# Side-chain choices in a minibinder against Som1

This site on the mitochondrial export protein Som1, from leotiomyceta, posed a mixed chemical problem. Hydrophobic side chains lay among charged ones beside an exposed strand edge, so a binder had to cover greasy surface without stranding polar groups away from water. All structures and binding outcomes here came from computation, not measurement.

The target sequence was: MAPLTAAFPPSKLEEQIQYLPNGRRRKQPVNLKECELKELVQYKCDLDGPKEDPKSKVQCEPILRLFRKCANGLTVETTSWEAESC

The 94-residue starting minibinder was: SPSKVVIEAKNVSPDLVEFIRRILEDELSKYRGLLLEVFLERKGDNILMTTYISRKSEPGSYQYAIALIKPDSRSQMENHIRFLARHFIEDFMQ

Folding the sequences together gives this model.
């Protein structure tokens, strides 16, 4: 049975990042739209062919990952948030 | 001194915590003197991962990152978490 794969709604990310892991609210709110957008490419590489075959070649697929660099040393991965908040 | 990973988890199975720990320790093993403090909490169908990184000698000088991890397959989870850790550690070391 496939797992449930509902997307994480953008509003939930914005709400969740306002709290510290101990459950206390941050003194200074985080506004993701004001944070600097960073775009990075993740490469997922697999061997195309048997490991022991010297003709096998590494094949890589790019995955786009988006981040917001915010004040006070905070970075938030926002890949889904950016896509759904358009 | 060797780098260290400390994880606190809420509603995340011990097996999954150890899976994540292994990935983070592997990425952190390339560096000395770092402390990674990780908080995992299941939020609906996702895991909220909050990661603090600092030098063990200067724990008050830290950076931190927040991400949502989809618990799809272990392969997909590993690729995602490893990428996040690598990026976050490299950015901190800049």
């Amino acid at each position: 049975m496939a797992p449930l794969t509902a997307a994480f709604p953008p509003s939930k990310l914005e709400e969740q990042i306002q709290y510290l892991p101990n459950g206390r609210r941050r003194k200074q709110p985080v506004n993701l739209k004001e944070c600097e957008l960073k775009e990075l490419v993740q490469y997922k590489c697999d061997l195309d062919g048997p490991k022991e075959d010297p003709k096998s070649k590494v094949q890589c697929e790019p995955i786009l990952r988006l981040f917001r660099k915010c004040a006070n040393g905070l970075t938030v991965e926002t890949t889904s948030w950016e896509a759904e908040s358009c | 001194s060797p780098s260290k990973v400390v994880i606190e988890a809420k509603n995340v199975s011990p097996d999954l915590v150890e899976f994540i720990r292994r990935i983070l320790e592997d990425e952190l093993s390339k560096y000395r003197g770092l402390l990674l403090e990780v908080f995992l909490e299941r939020k609906g169908d996702n895991i909220l991962m909050t990661t603090y990184i600092s030098r063990k000698s200067e724990p008050g000088s830290y950076q931190y990152a927040i991400a949502l991890i989809k618990p799809d397959s272990r392969s997909q989870m590993e690729n995602h978490i490893r990428f996040l850790a690598r990026h976050f550690i490299e950015d901190f070391m800049q």

Each mutant was made from, and compared with, the working design, meaning the best one up to that point.

## The binder's sheet

The first mutant, p.Leu48Tyr, was a much poorer predicted binder than the starting design. Leu48, on binder strand 3, had only grazed the target's Gln16, and with tyrosine there the complex could not be modelled reliably. The larger ring may not have fitted, but so light a contact did little to explain the result.

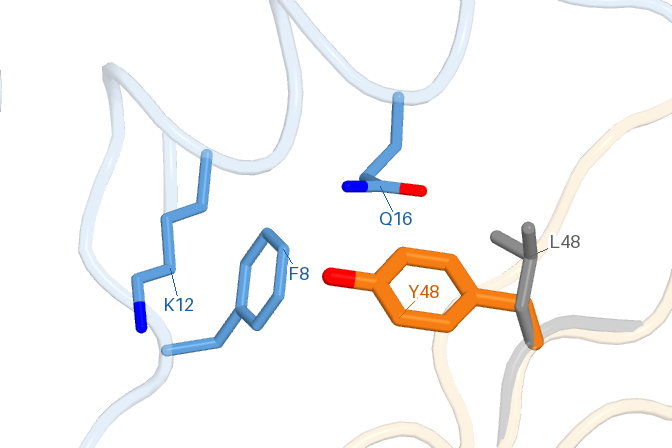
The p.Leu48Tyr mutant is laid onto the earlier pose, with the old side chain gray, the new one orange and target Phe8, Lys12 and Gln16 blue. These views use one predicted model apiece and draw its polar contacts as dashes; the text goes by what most predictions agree on, which may be fewer bonds.

On strand 2, p.Lys43Ser gave a poorer predicted binder. Lysine had both hydrogen-bonded to the target's Gln16 and lain against it, whereas serine kept only the hydrogen bond. The packing of lysine's long aliphatic stem probably mattered, and a new contact between binder Phe88 and target Phe67 did not make up the difference.

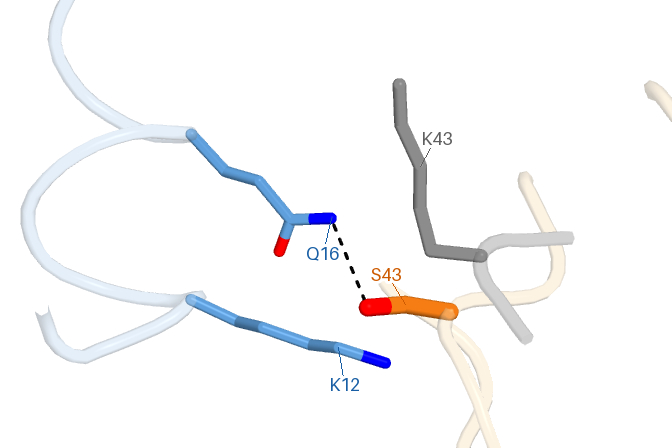
The p.Lys43Ser substitution is shown with target Lys12 and Gln16.

With p.Ile66Val, on strand 4, the design became a far poorer predicted binder. Ile66 had rested against target Ile17 and Leu74 while its backbone paired with Thr75 and Glu77. Valine is only one carbon smaller, yet no dependable binding arrangement emerged, suggesting that the strand pairing relied on a well-filled hydrophobic space beside it.

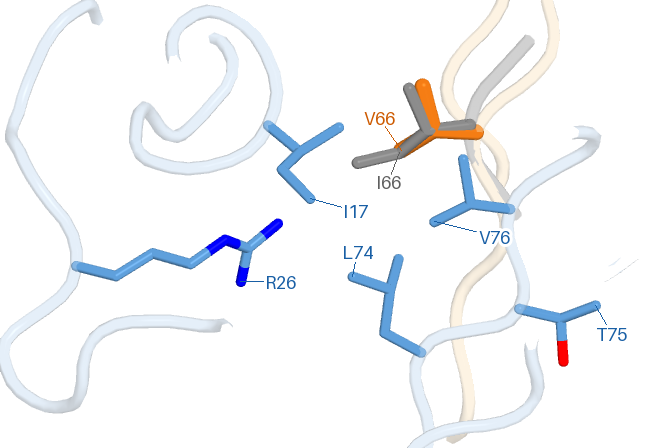
Target Ile17, Arg26, Leu74, Thr75 and Val76 are drawn around p.Ile66Val.

## Helix 2 and neighbouring strand 3

The helix 2 substitution p.His87Phe produced a better predicted binder and was carried forward in the working design. Both rings lay against target Leu40 and Phe67, but the nonpolar phenyl ring presumably suited those hydrophobic partners better. Other contacts appeared too: binder Lys43 met target Phe8, binder Asp45 hydrogen-bonded to the Phe8 backbone, and binder Leu48 settled against target Gln16.

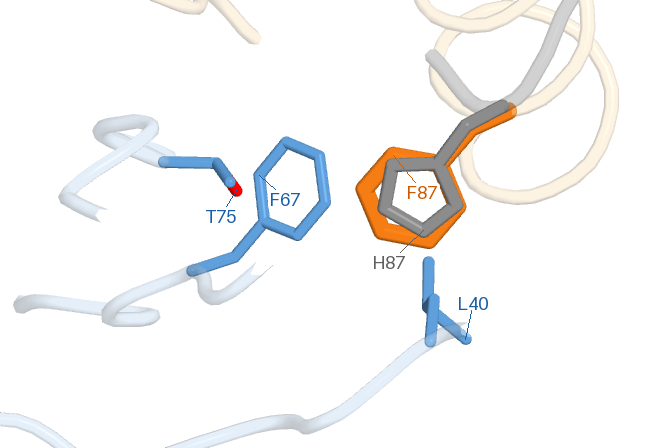
The p.His87Phe substitution appears beside target Leu40, Phe67 and Thr75.

Two turns earlier in the helix, p.His80Leu made a much poorer predicted binder than this new working design. His80 had leaned on target Arg65 and hydrogen-bonded to both Arg65 and Glu77, and the mutant could not be placed with confidence. Leucine cannot replace those bonds, which likely made it a poor neighbour for the charged pair.

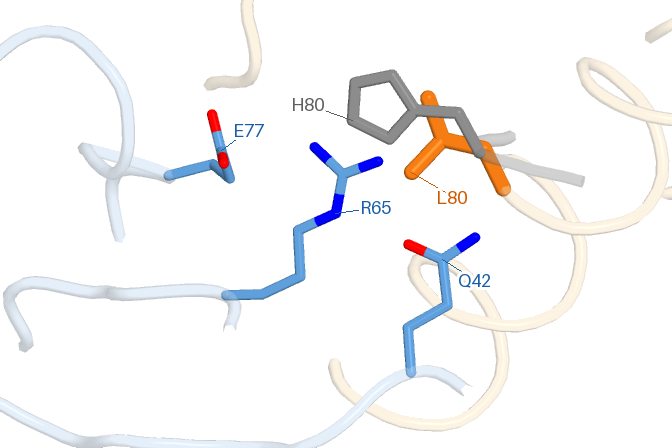
Target Gln42, Arg65 and Glu77 are shown with p.His80Leu.

Back on strand 3, p.Leu48Ala was also a far poorer predicted binder. Alanine made no lasting contact where leucine had met target Gln16. Binder Asp45 also lost its bond to target Phe8, and binder Phe88 its contact with target Phe67. Since both a larger and a smaller residue fared badly, leucine may have supported the binder's own shape.

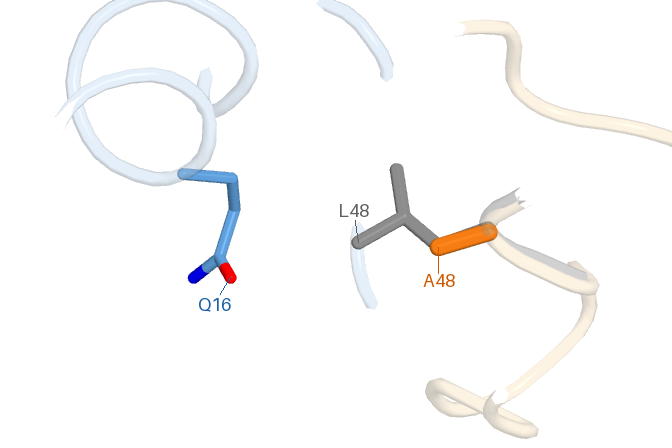
The p.Leu48Ala substitution is drawn next to target Gln16.

## Helix 2 against the target's strands

A much poorer predicted binder came from p.Phe88Thr. Phe88 had rested on target Phe67, whereas threonine found no consistent partner. Binder Phe87 gained a contact with target Thr75, but binder Phe83 lost one with Val41. Threonine probably lacked the reach to cover Phe67, and its branched side chain is also generally unfavourable in helices.

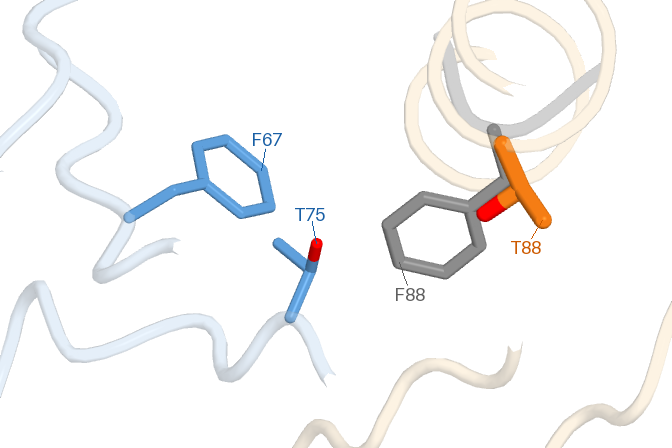
Target Phe67 and Thr75 accompany p.Phe88Thr in this view.

Near the helix's end, p.Asp91Leu left the design a far poorer predicted binder. Aspartate had formed a salt bridge with target Lys69, and leucine merely lay against that lysine. Touching it was apparently no substitute for balancing its positive charge.

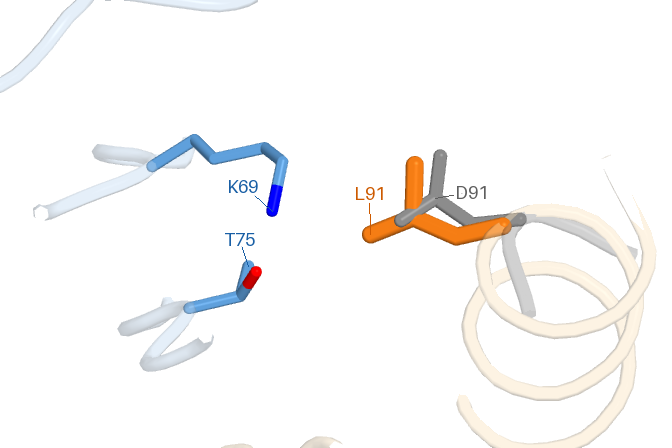
The p.Asp91Leu substitution is shown near target Lys69 and Thr75.

The p.Phe83Tyr mutant was a much poorer predicted binder as well. Phe83 had nestled among target Leu40, Val41, Gln42, Arg65 and Phe67. Tyrosine lost Leu40 and Val41, and the bond from binder Asp45 to target Phe8 disappeared. The added hydroxyl may have been hard to accommodate, shifting the ring from its seat.

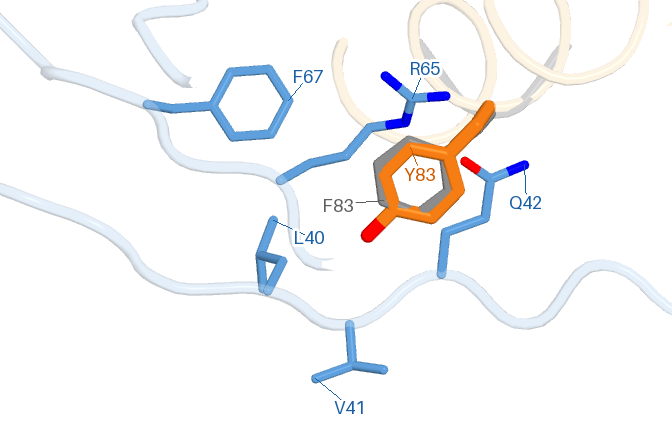
Target Leu40, Val41, Gln42, Arg65 and Phe67 are drawn around p.Phe83Tyr.

Toward the start of the helix, p.Gln76Asp gave a comparable predicted binder and was not kept. Glutamine had only brushed target Lys44, while aspartate formed a salt bridge with it. The new pair brought no evident benefit, perhaps because water competed well for both charges at this spot.

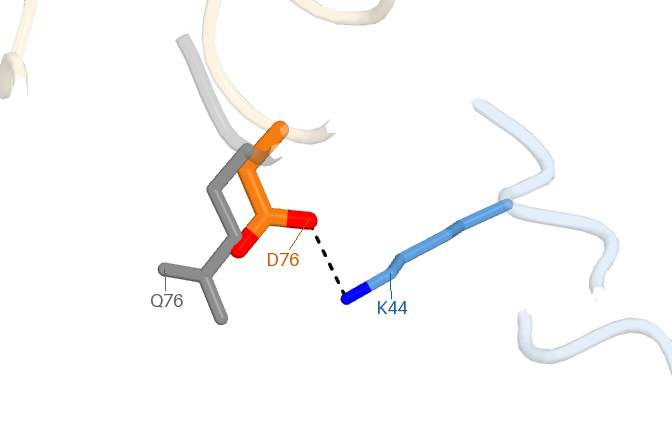
The p.Gln76Asp substitution appears with target Lys44.

## Strand 4 and the helical face

On strand 4, p.Tyr64Trp yielded a poorer predicted binder. Tryptophan preserved the backbone pairing with target Gly73 and Thr75 and still lay against Arg26 and Leu74, but lost tyrosine's hydrogen bond to Arg26 and its packing against Gly73. Binder Lys43 also stopped packing against target Gln16, and binder Asp45 released target Phe8. Leaving the arginine without its polar partner was a plausible cause.

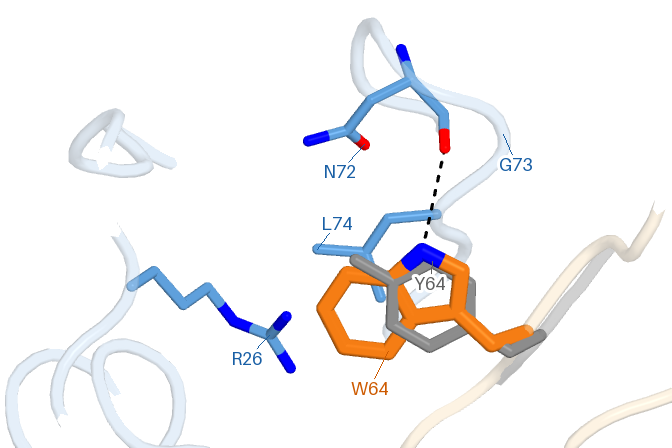
Target Arg26, Asn72, Gly73 and Leu74 are shown around p.Tyr64Trp.

Lengthening the acid on helix 2 with p.Asp91Glu made a poorer predicted binder. The salt bridge to target Lys69 survived, although binder Asp45 again lost its bond to the target's Phe8 backbone. The local contacts did not explain the decline, but the shorter aspartate may have held its charge in a better position.

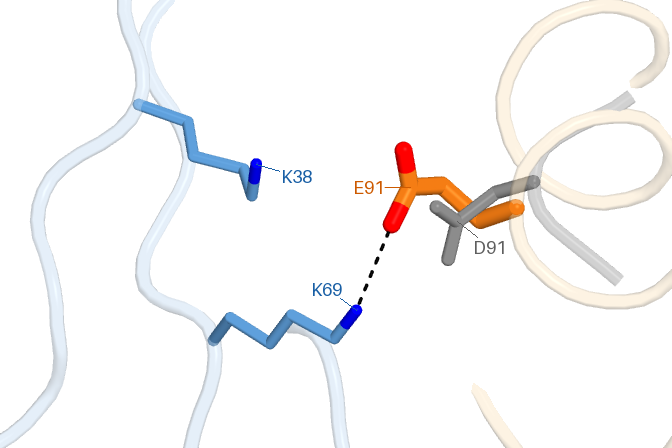
The p.Asp91Glu substitution is drawn with target Lys38 and Lys69.

With p.Phe87Glu, the result was a far poorer predicted binder. Glutamate still touched target Leu40 but no longer Phe67. Binder Phe88 lost Phe67 too, and binder Lys43 no longer lay against target Gln16. The order at position 87, with phenylalanine ahead of both histidine and glutamate, suggested that this patch preferred a nonpolar cover.

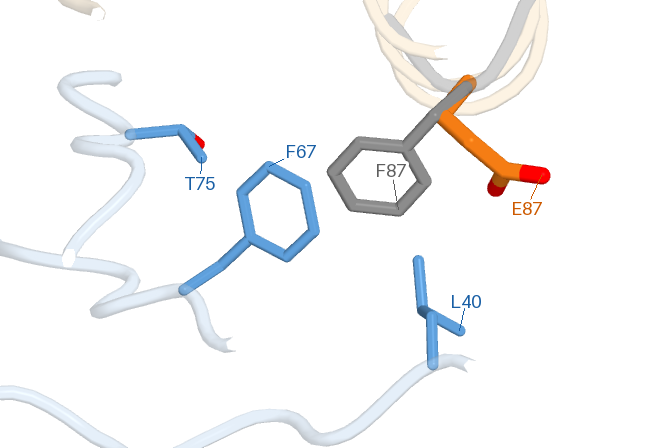
Target Leu40, Phe67 and Thr75 appear beside p.Phe87Glu.

One turn away, p.Leu84Lys likewise gave a much poorer predicted binder. Leucine had sat against target Phe67 and Glu77, and the lysine mutant had no trustworthy docked arrangement. Although Glu77 offered an opposite charge, the cost of burying lysine beside Phe67 may have outweighed any attraction.

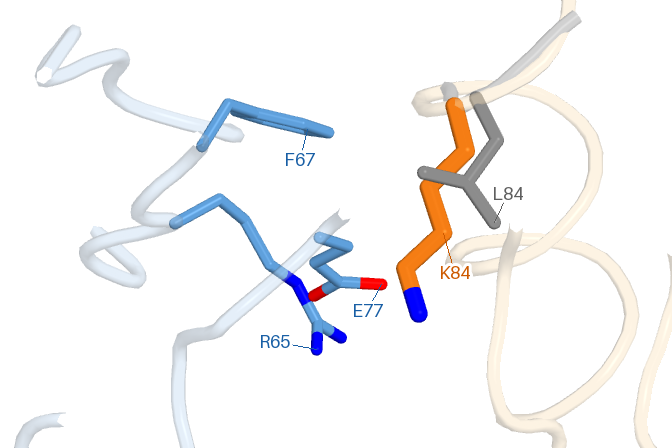
The p.Leu84Lys mutant is laid onto the earlier pose with target Arg65, Phe67 and Glu77.

The p.Phe83Met mutant proved a far poorer predicted binder. Methionine retained target Leu40, Gln42, Arg65 and Phe67 but missed Val41, and the bond between binder Asp45 and target Phe8 was lost. Together with the tyrosine result, this implied that the position needed the shape of a plain phenyl ring as well as hydrophobicity.

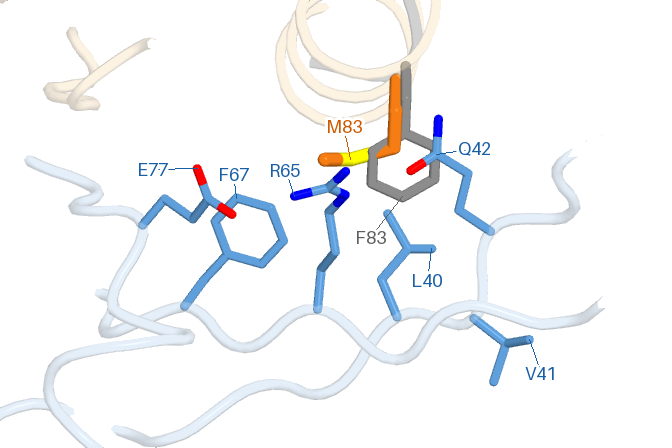
The p.Phe83Met substitution is shown among target Leu40, Val41, Gln42, Arg65, Phe67 and Glu77.

## Strand 4 beside the target's Arg26

The substitution p.Tyr64Glu made a better predicted binder and joined Phe87 in the working design. Glutamate replaced tyrosine's hydrogen bond to target Arg26 with a salt bridge, keeping the Leu74 contact and the backbone pairing with Gly73 and Thr75. The ring's packing against Arg26 and Gly73 went, as did contacts from binder Leu48 to target Gln16 and from binder Ala65 to target Thr75. Matching the arginine's charge seemed to outweigh those losses.

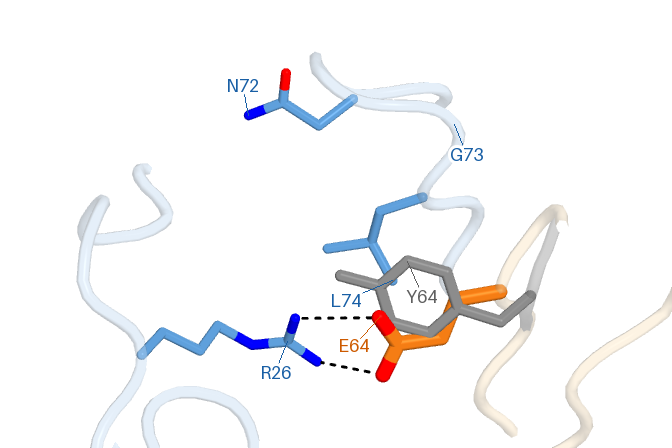
Target Arg26, Asn72, Gly73 and Leu74 are drawn with p.Tyr64Glu.

Against that design, p.Glu64Ile was a much poorer predicted binder. Isoleucine kept the backbone pairing and the Leu74 contact but gave up the salt bridge, and binder Asp45 lost its hold on target Ala7 and Phe8. New contacts from binder Leu48, Gln63 and Asn79 to target Gln16, Gly73 and Gln42, respectively, did not compensate. This again pointed to the value of a polar, preferably acidic, partner for Arg26.

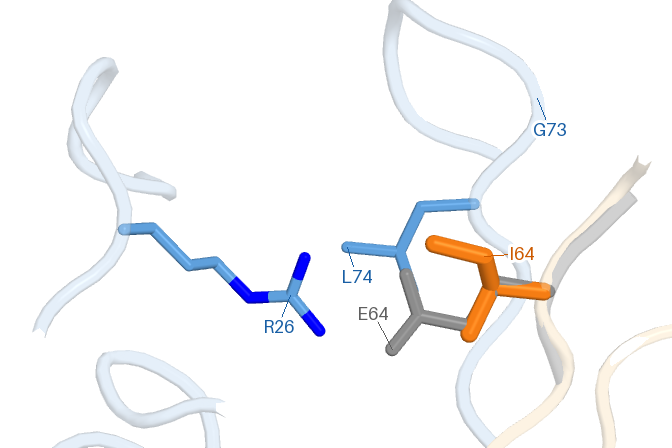
The p.Glu64Ile substitution appears with target Arg26, Gly73 and Leu74.

## The interface as a whole

The highest-ranked design carried p.Tyr64Glu and p.His87Phe. It was a far better predicted binder than the start, and its interface was modelled with confidence.

Its sequence was: SPSKVVIEAKNVSPDLVEFIRRILEDELSKYRGLLLEVFLERKGDNILMTTYISRKSEPGSYQEAIALIKPDSRSQMENHIRFLARFFIEDFMQ

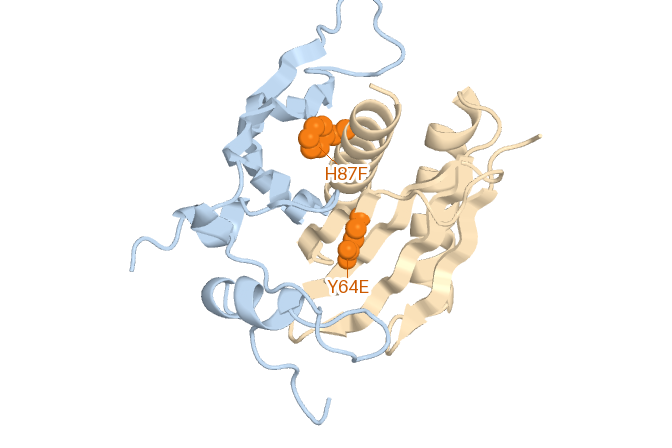
The final complex is shown with the target pale blue, the binder pale orange and the side chains from p.Tyr64Glu and p.His87Phe as orange spheres.

The predictions favoured a binder that paired strand 4 with the target's backbone at Gly73, Thr75 and Glu77, with binder Ile66 filling the space beside target Ile17, Leu74 and Val76. On helix 2, they favoured Phe83, Leu84, Phe87 and Phe88 as a nonpolar cover for the target's Leu40 and Phe67 patch. Around that core they preferred matched polar partners: binder Glu64 for target Arg26, Asp91 for Lys69, His80 for Arg65 and Glu77, and the long Lys43 for Gln16.

They disfavoured polar or charged residues in the helix's hydrophobic cluster, and purely hydrophobic ones at binder positions 64, 80 and 91. They also argued against resizing Leu48, and even against seemingly conservative replacements for Ile66, Phe83 and Asp91, where shape appeared to matter alongside chemical class.